Nanobody variants against a YcfA family protein

The starting design was a 126-residue nanobody that lay with all three CDR loops against a largely helical face of a YcfA family protein from the Terrabacteria group.

Target: MSKREKLIKKMRENPKGIRFEEVDNLLVGIGFHRRQPRKGSSHYIYRMGPHKLVIKRENPVKPVYIKEAIEIIDLIEKGENLNE

Starting nanobody: DVQLVESGGGLVQAGGSLRVSCAASGRTDSVVTYGWFRQAPGKEREFVAAIAVLTGSTYYADSVKGRFTISRDSAKNTVYLQMNSLKPEDTAVYYCAAIVNLYVKNRASPRSYNYWGQGTQVTVSS

Modelled complex:
Amino acid sequence: MSKREKLIKKMRENPKGIRFEEVDNLLVGIGFHRRQPRKGSSHYIYRMGPHKLVIKRENPVKPVYIKEAIEIIDLIEKGENLNE
Amino acid sequence: DVQLVESGGGLVQAGGSLRVSCAASGRTDSVVTYGWFRQAPGKEREFVAAIAVLTGSTYYADSVKGRFTISRDSAKNTVYLQMNSLKPEDTAVYYCAAIVNLYVKNRASPRSYNYWGQGTQVTVSS
Repeated sequence: MSKREKLIKKMRENPKGIRFEEVDNLLVGIGFHRRQPRKGSSHYIYRMGPHKLVIKRENPVKPVYIKEAIEIIDLIEKGENLNE
Repeated sequence: DVQLVESGGGLVQAGGSLRVSCAASGRTDSVVTYGWFRQAPGKEREFVAAIAVLTGSTYYADSVKGRFTISRDSAKNTVYLQMNSLKPEDTAVYYCAAIVNLYVKNRASPRSYNYWGQGTQVTVSS
């Protein structure tokens, strides 16, 4: 199981203890475009097509952000329907 | 770049089973979907099955649902297609393919796939 797959499994089964660097590398690596935070902000914005994800930089990342990341990944995959 | 090599094709009697394999190498960490397609003589390449790496979700063409199972062994970077209850109509060259962009329009379209193997022949005799 690759590092990416192990991280996804952990994010799904136990979203606690995920470091920001881990989720950031994952998102950029699968094609999200990361935008610089505005001055004074700790929130990073990730975009892929019409989809947007916002994650506050902190370690560990709060589970709510990890769950949202997984939901967006799943939504993007479902949006690429096999029976169009 | 991602390299895909299929194996395990052969001749099998109708009603029989066969498993084909796809060994992936190169920048496999970039792959988000593996798919199986097949092409019979004189026909267009047809979607068979796909597996999403990130979610583990599987997708099947209606013609193979309940008979074929796609799976993946991530430790070996190998994708499998278990084909049960084979019919002469399943005779084709089977191609492994890979998608490296999460945002794709249609996972059943060959145009969505960035990398392709050379194929393995599966022949089902009546």

Residues are numbered sequentially along each chain, without an antibody numbering scheme. The binder's Val32, Leu54 and Leu102 gathered around the target's Ile30, while its Thr55 and Arg107 hydrogen-bonded to target Glu77, and framework Arg72 formed a salt bridge with target Glu5. All structures and binding effects described here were computed, not measured. Replacements are always in the binder, and the residues they contact belong to the target.

The first variant was Val32→Phe/Leu102→Phe. Val32 in CDR1 had touched Ile30, and Leu102 in CDR3 had rested against Ile30, Met48, Ile73, Ile76 and Glu77. Its predicted binding far outperformed the start, and it became the parent sequence. The binder's Phe32 reached Arg4 as well as Ile30, while Phe102 kept the leucine's partners. Larger rings probably filled this mostly hydrophobic surface better, though the pair's contributions could not be separated here.

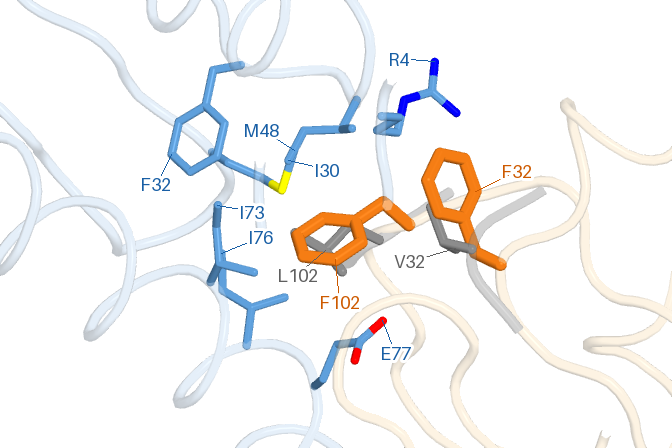
Val32→Phe/Leu102→Phe beside target Arg4, Ile30, Phe32, Met48, Ile73, Ile76 and Glu77, with old side chains gray, new ones orange and target residues blue. Throughout, dashed lines are the polar contacts of just the one model drawn; only those that persist from model to model count as bonds in the text.

Phe32→His changed the ring lying against Arg4 and Ile30. It weakened predicted binding and was dropped. Histidine kept the Ile30 contact and hydrogen-bonded to Arg4, but the binder's Asp29 lost its backbone bond to that arginine. A smaller, polar ring may have covered the site less well.

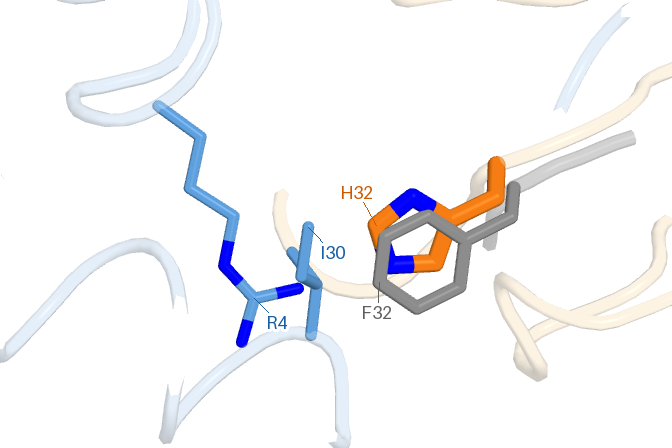
Phe32→His beside target Arg4 and Ile30.

Ser57→Asn altered a CDR2 residue with no consistent target contact. The computed call was no difference, so serine stayed. Asparagine only grazed Lys78, apparently too lightly to matter, and the binder's Leu54 lost a contact with Ile8.

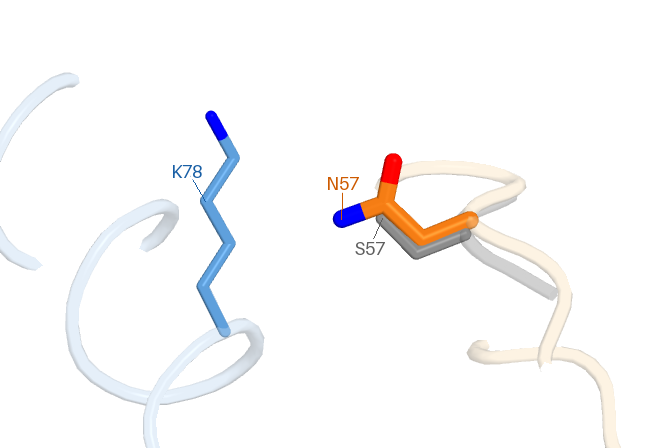
Ser57→Asn beside target Lys78.

Asp29→Trp/Tyr59→Asn replaced two hydrogen-bonding residues: Asp29 in CDR1 bonded through its backbone to Arg4, and Tyr59 in CDR2 bonded to the backbone of Glu77. The variant's predicted binding fell far below the parent's, and it was discarded. Its pose was too uncertain to read contacts from, and neither replacement could be blamed alone.

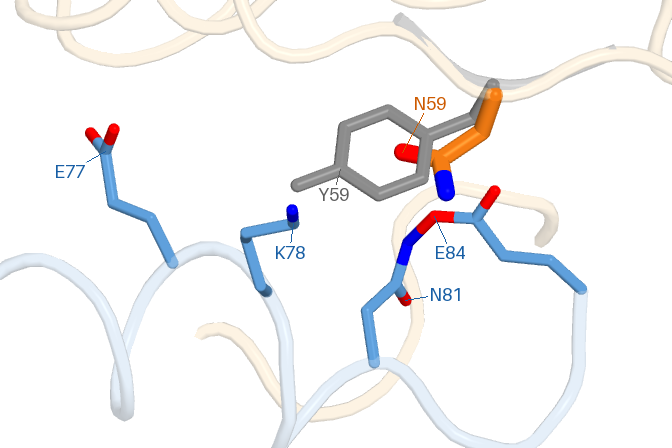
Tyr59→Asn, with the variant overlaid on the parent's pose, beside target Glu77, Lys78, Asn81 and Glu84.

Tyr103→Trp enlarged a CDR3 residue that touched Met48, Gly49, Ile76 and Glu80. It had essentially no effect on predicted binding and was not kept. Tryptophan lay against Met48 and Pro50, seemingly trading one set of contacts for an equivalent one.

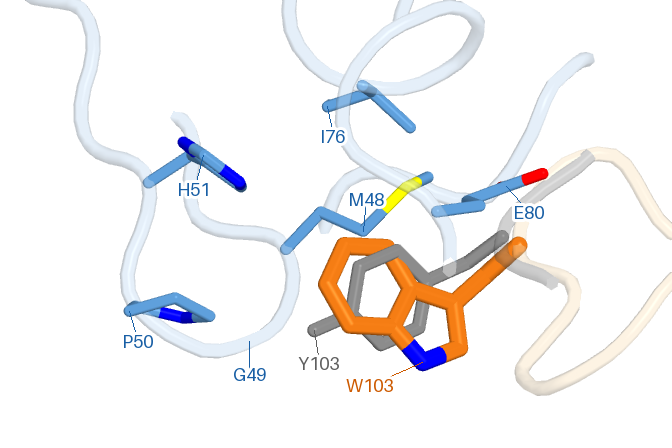
Tyr103→Trp beside target Met48, Gly49, Pro50, His51, Ile76 and Glu80.

Phe102→Leu restored the original residue where the ring met Ile30, Met48, Ile73, Ile76 and Glu77. The computed call was worse, so phenylalanine stayed. Leucine no longer reached Ile73, although the binder's Tyr103 picked up His51. This reversal showed that Phe102 contributed in its own right, probably by filling the hydrophobic patch more completely.

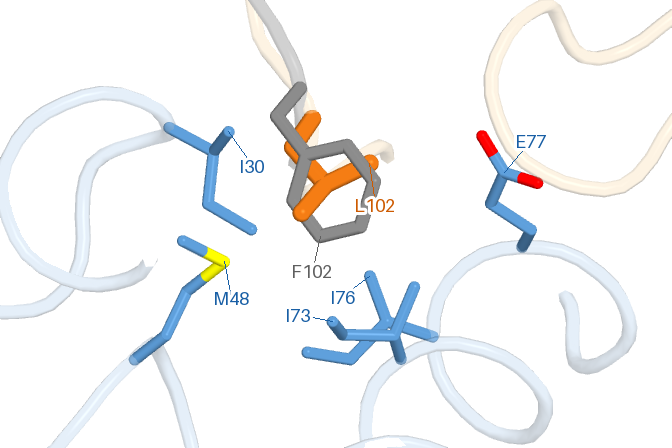
Phe102→Leu beside target Ile30, Met48, Ile73, Ile76 and Glu77.

Thr55→Ser removed a methyl group from a CDR2 residue that touched Asp74 and held Glu77 through backbone and side-chain hydrogen bonds. The variant's modelled binding far surpassed the parent sequence, which it replaced. Serine kept both bonds and the Asp74 contact. Neighboring Leu54 gained a backbone bond to Arg12 and exchanged Ile8 for Ile73, suggesting that the smaller residue let the loop settle more favorably.

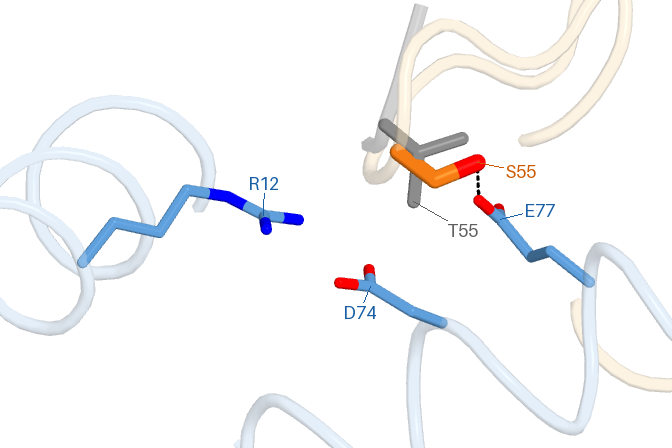
Thr55→Ser beside target Arg12, Asp74 and Glu77.

Asn106→Ile changed a CDR3 residue that only brushed Glu80, Leu82 and Asn83. Predicted binding was about the same, and asparagine was retained. Isoleucine merely skimmed Glu80 and Asn83, so the position was probably too peripheral for added hydrophobicity to help.

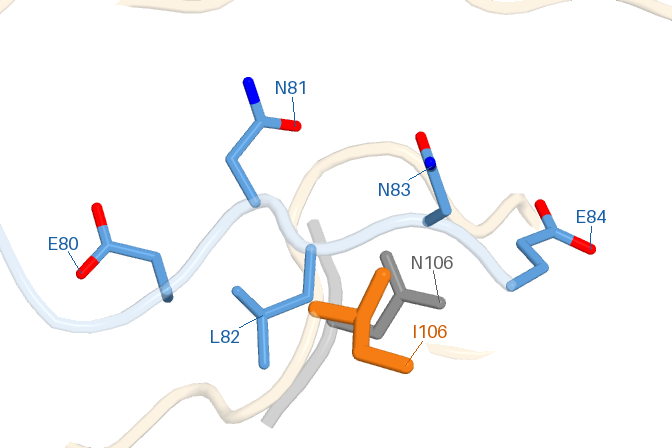
Asn106→Ile beside target Glu80, Asn81, Leu82, Asn83 and Glu84.

Asp29→Leu removed the charge from the residue whose backbone bonded to Arg4. The computed call was far worse, and the replacement was dropped. The backbone bond survived and the binder's Tyr103 gained Pro50, so the contacts did not explain the loss. One possibility was that the carboxylate had complemented the basic start of the target chain.

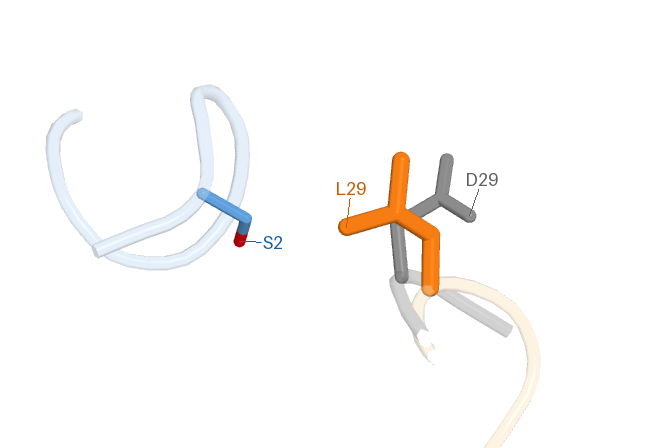
Asp29→Leu beside target Ser2.

Tyr103→Trp was tried again, now alongside Ser55, with the tyrosine resting on Met48 and Ile76. The variant's predicted binding paralleled the parent's, and tyrosine stayed. Tryptophan kept both partners and added Pro50 and His51, suggesting that extra coverage of this target loop was worth little.

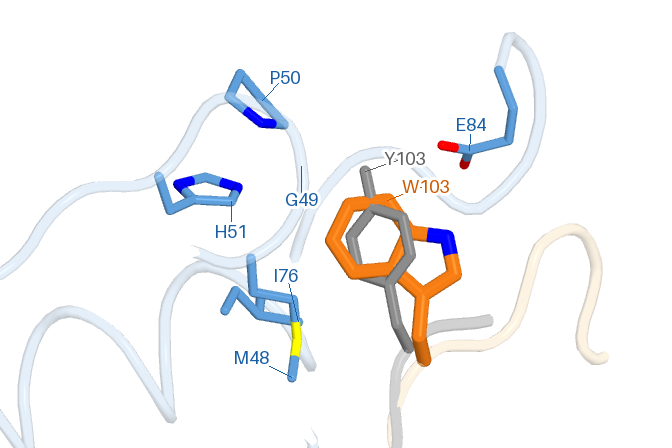
Tyr103→Trp beside target Met48, Gly49, Pro50, His51, Ile76 and Glu84.

Asp29→Glu lengthened the acidic residue bonded through its backbone to Arg4. It left predicted binding about unchanged and was not adopted. The bond persisted, as it had with leucine. That glutamate was tolerated where leucine was not pointed to negative charge as the useful property.

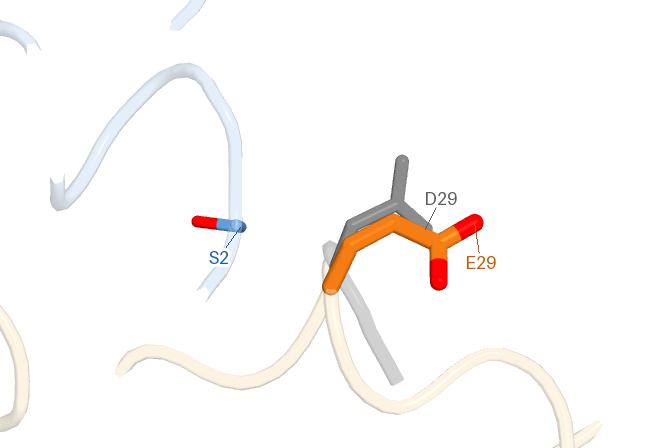
Asp29→Glu beside target Ser2.

Ser57→Tyr put a large ring where serine had scarcely reached Lys78. The computed call was better, and the variant became the parent sequence. Tyrosine packed against Lys78. An aromatic face can lie along a lysine's hydrocarbon stem, which probably gave it a contact that the shorter serine and asparagine could not make.

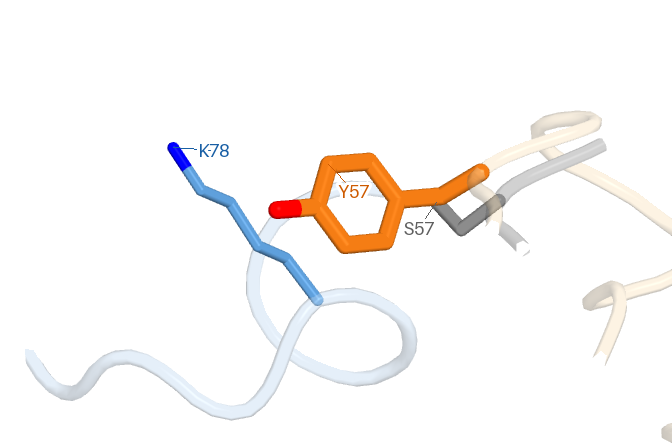
Ser57→Tyr beside target Lys78.

Phe102→Ala removed the ring contacting Ile30, Met48, Ile73, Ile76 and Glu77. The variant's predicted binding greatly underperformed the parent's, and it was discarded. Alanine touched only Ile30 and Met48, and the binder's Ser55 lost Asp74. New contacts from its Leu54 and Tyr103 evidently did not compensate. The order of phenylalanine, leucine and alanine suggested that this patch rewarded hydrophobic bulk.

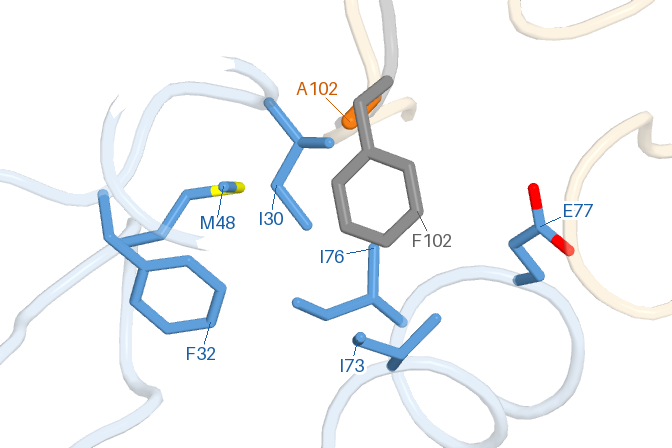
Phe102→Ala beside target Ile30, Phe32, Met48, Ile73, Ile76 and Glu77.

Leu54→Asp introduced a charge at a CDR2 residue that lay against Arg4 and Ile73 and made backbone bonds to Arg12 and Glu77. It weakened predicted binding, so leucine stayed. Aspartate formed a salt bridge with Arg4, touched Ile8 and kept the Arg12 bond, but lost Ile73 and the Glu77 bond. It also sat close to Glu77's negative charge. Repulsion and lost hydrophobic contact probably outweighed the salt bridge.

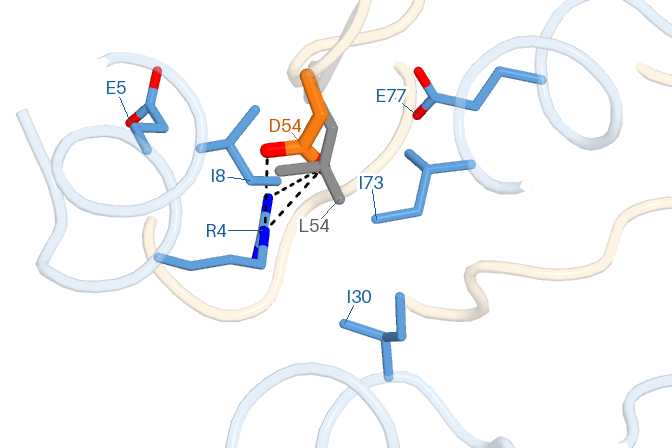
Leu54→Asp beside target Arg4, Glu5, Ile8, Ile30, Ile73 and Glu77.

Thr58→Ile changed a CDR2 residue that had no lasting contact with the target. The computed call was no difference, and threonine was kept. Isoleucine found no steady partner either, which likely explained the indifference.

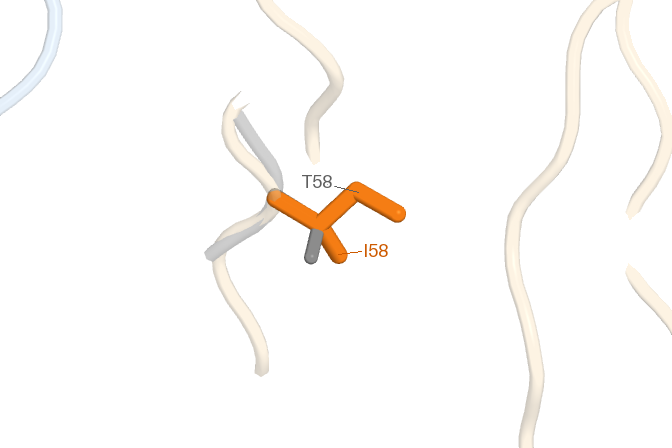
Thr58→Ile, with no target residue near enough to be drawn.

Tyr103→Leu removed the ring resting on Met48 and Ile76. The variant's modelled binding matched the parent's, and it was not carried forward. Leucine made only glancing contact with Met48, Ile76 and Glu80, and the binder's Arg107 stopped packing against Glu77. Together with the tryptophan variants, this suggested that close packing at position 103 mattered little.

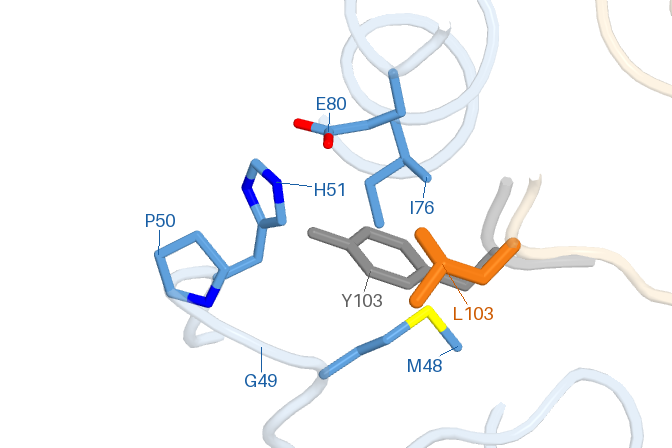
Tyr103→Leu beside target Met48, Gly49, Pro50, His51, Ile76 and Glu80.

The best design overall carried Val32→Phe/Thr55→Ser/Ser57→Tyr/Leu102→Phe. It was predicted to bind far better than the start, with a confidently modelled interface.

Final nanobody: DVQLVESGGGLVQAGGSLRVSCAASGRTDSVFTYGWFRQAPGKEREFVAAIAVLSGYTYYADSVKGRFTISRDSAKNTVYLQMNSLKPEDTAVYYCAAIVNFYVKNRASPRSYNYWGQGTQVTVSS

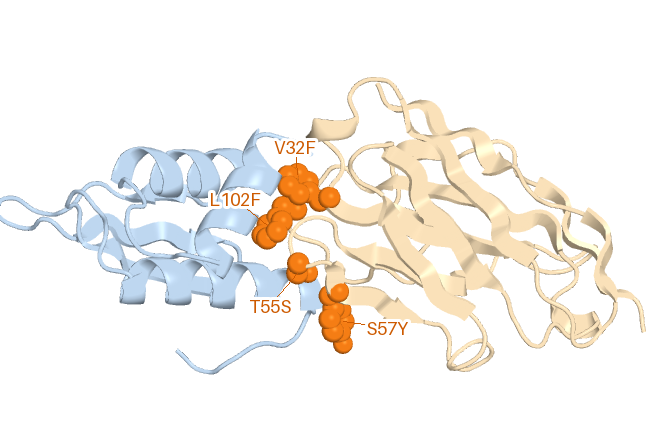
The whole final complex, with the target pale blue, the binder pale orange and side chains that differ from the start as orange spheres.

The predictions favored a large hydrophobic ring at binder position 102, covering target Ile30, Met48, Ile73 and Ile76. Beside it they preferred phenylalanine to histidine at 32 and leucine to aspartate at 54. They also favored an acidic residue at 29, a small serine at 55 bonding to target Glu77, and tyrosine at 57 against target Lys78. The binder's Tyr59 and Arg107 bonded to the Glu77 backbone and its Arg72 paired with Glu5, though none was tested alone. Positions 58, 103 and 106 tolerated the replacements tried. The changes to avoid, by these predictions, were shrinking 102, making 32 or 54 polar, and exchanging the acid at 29 for a hydrophobic side chain.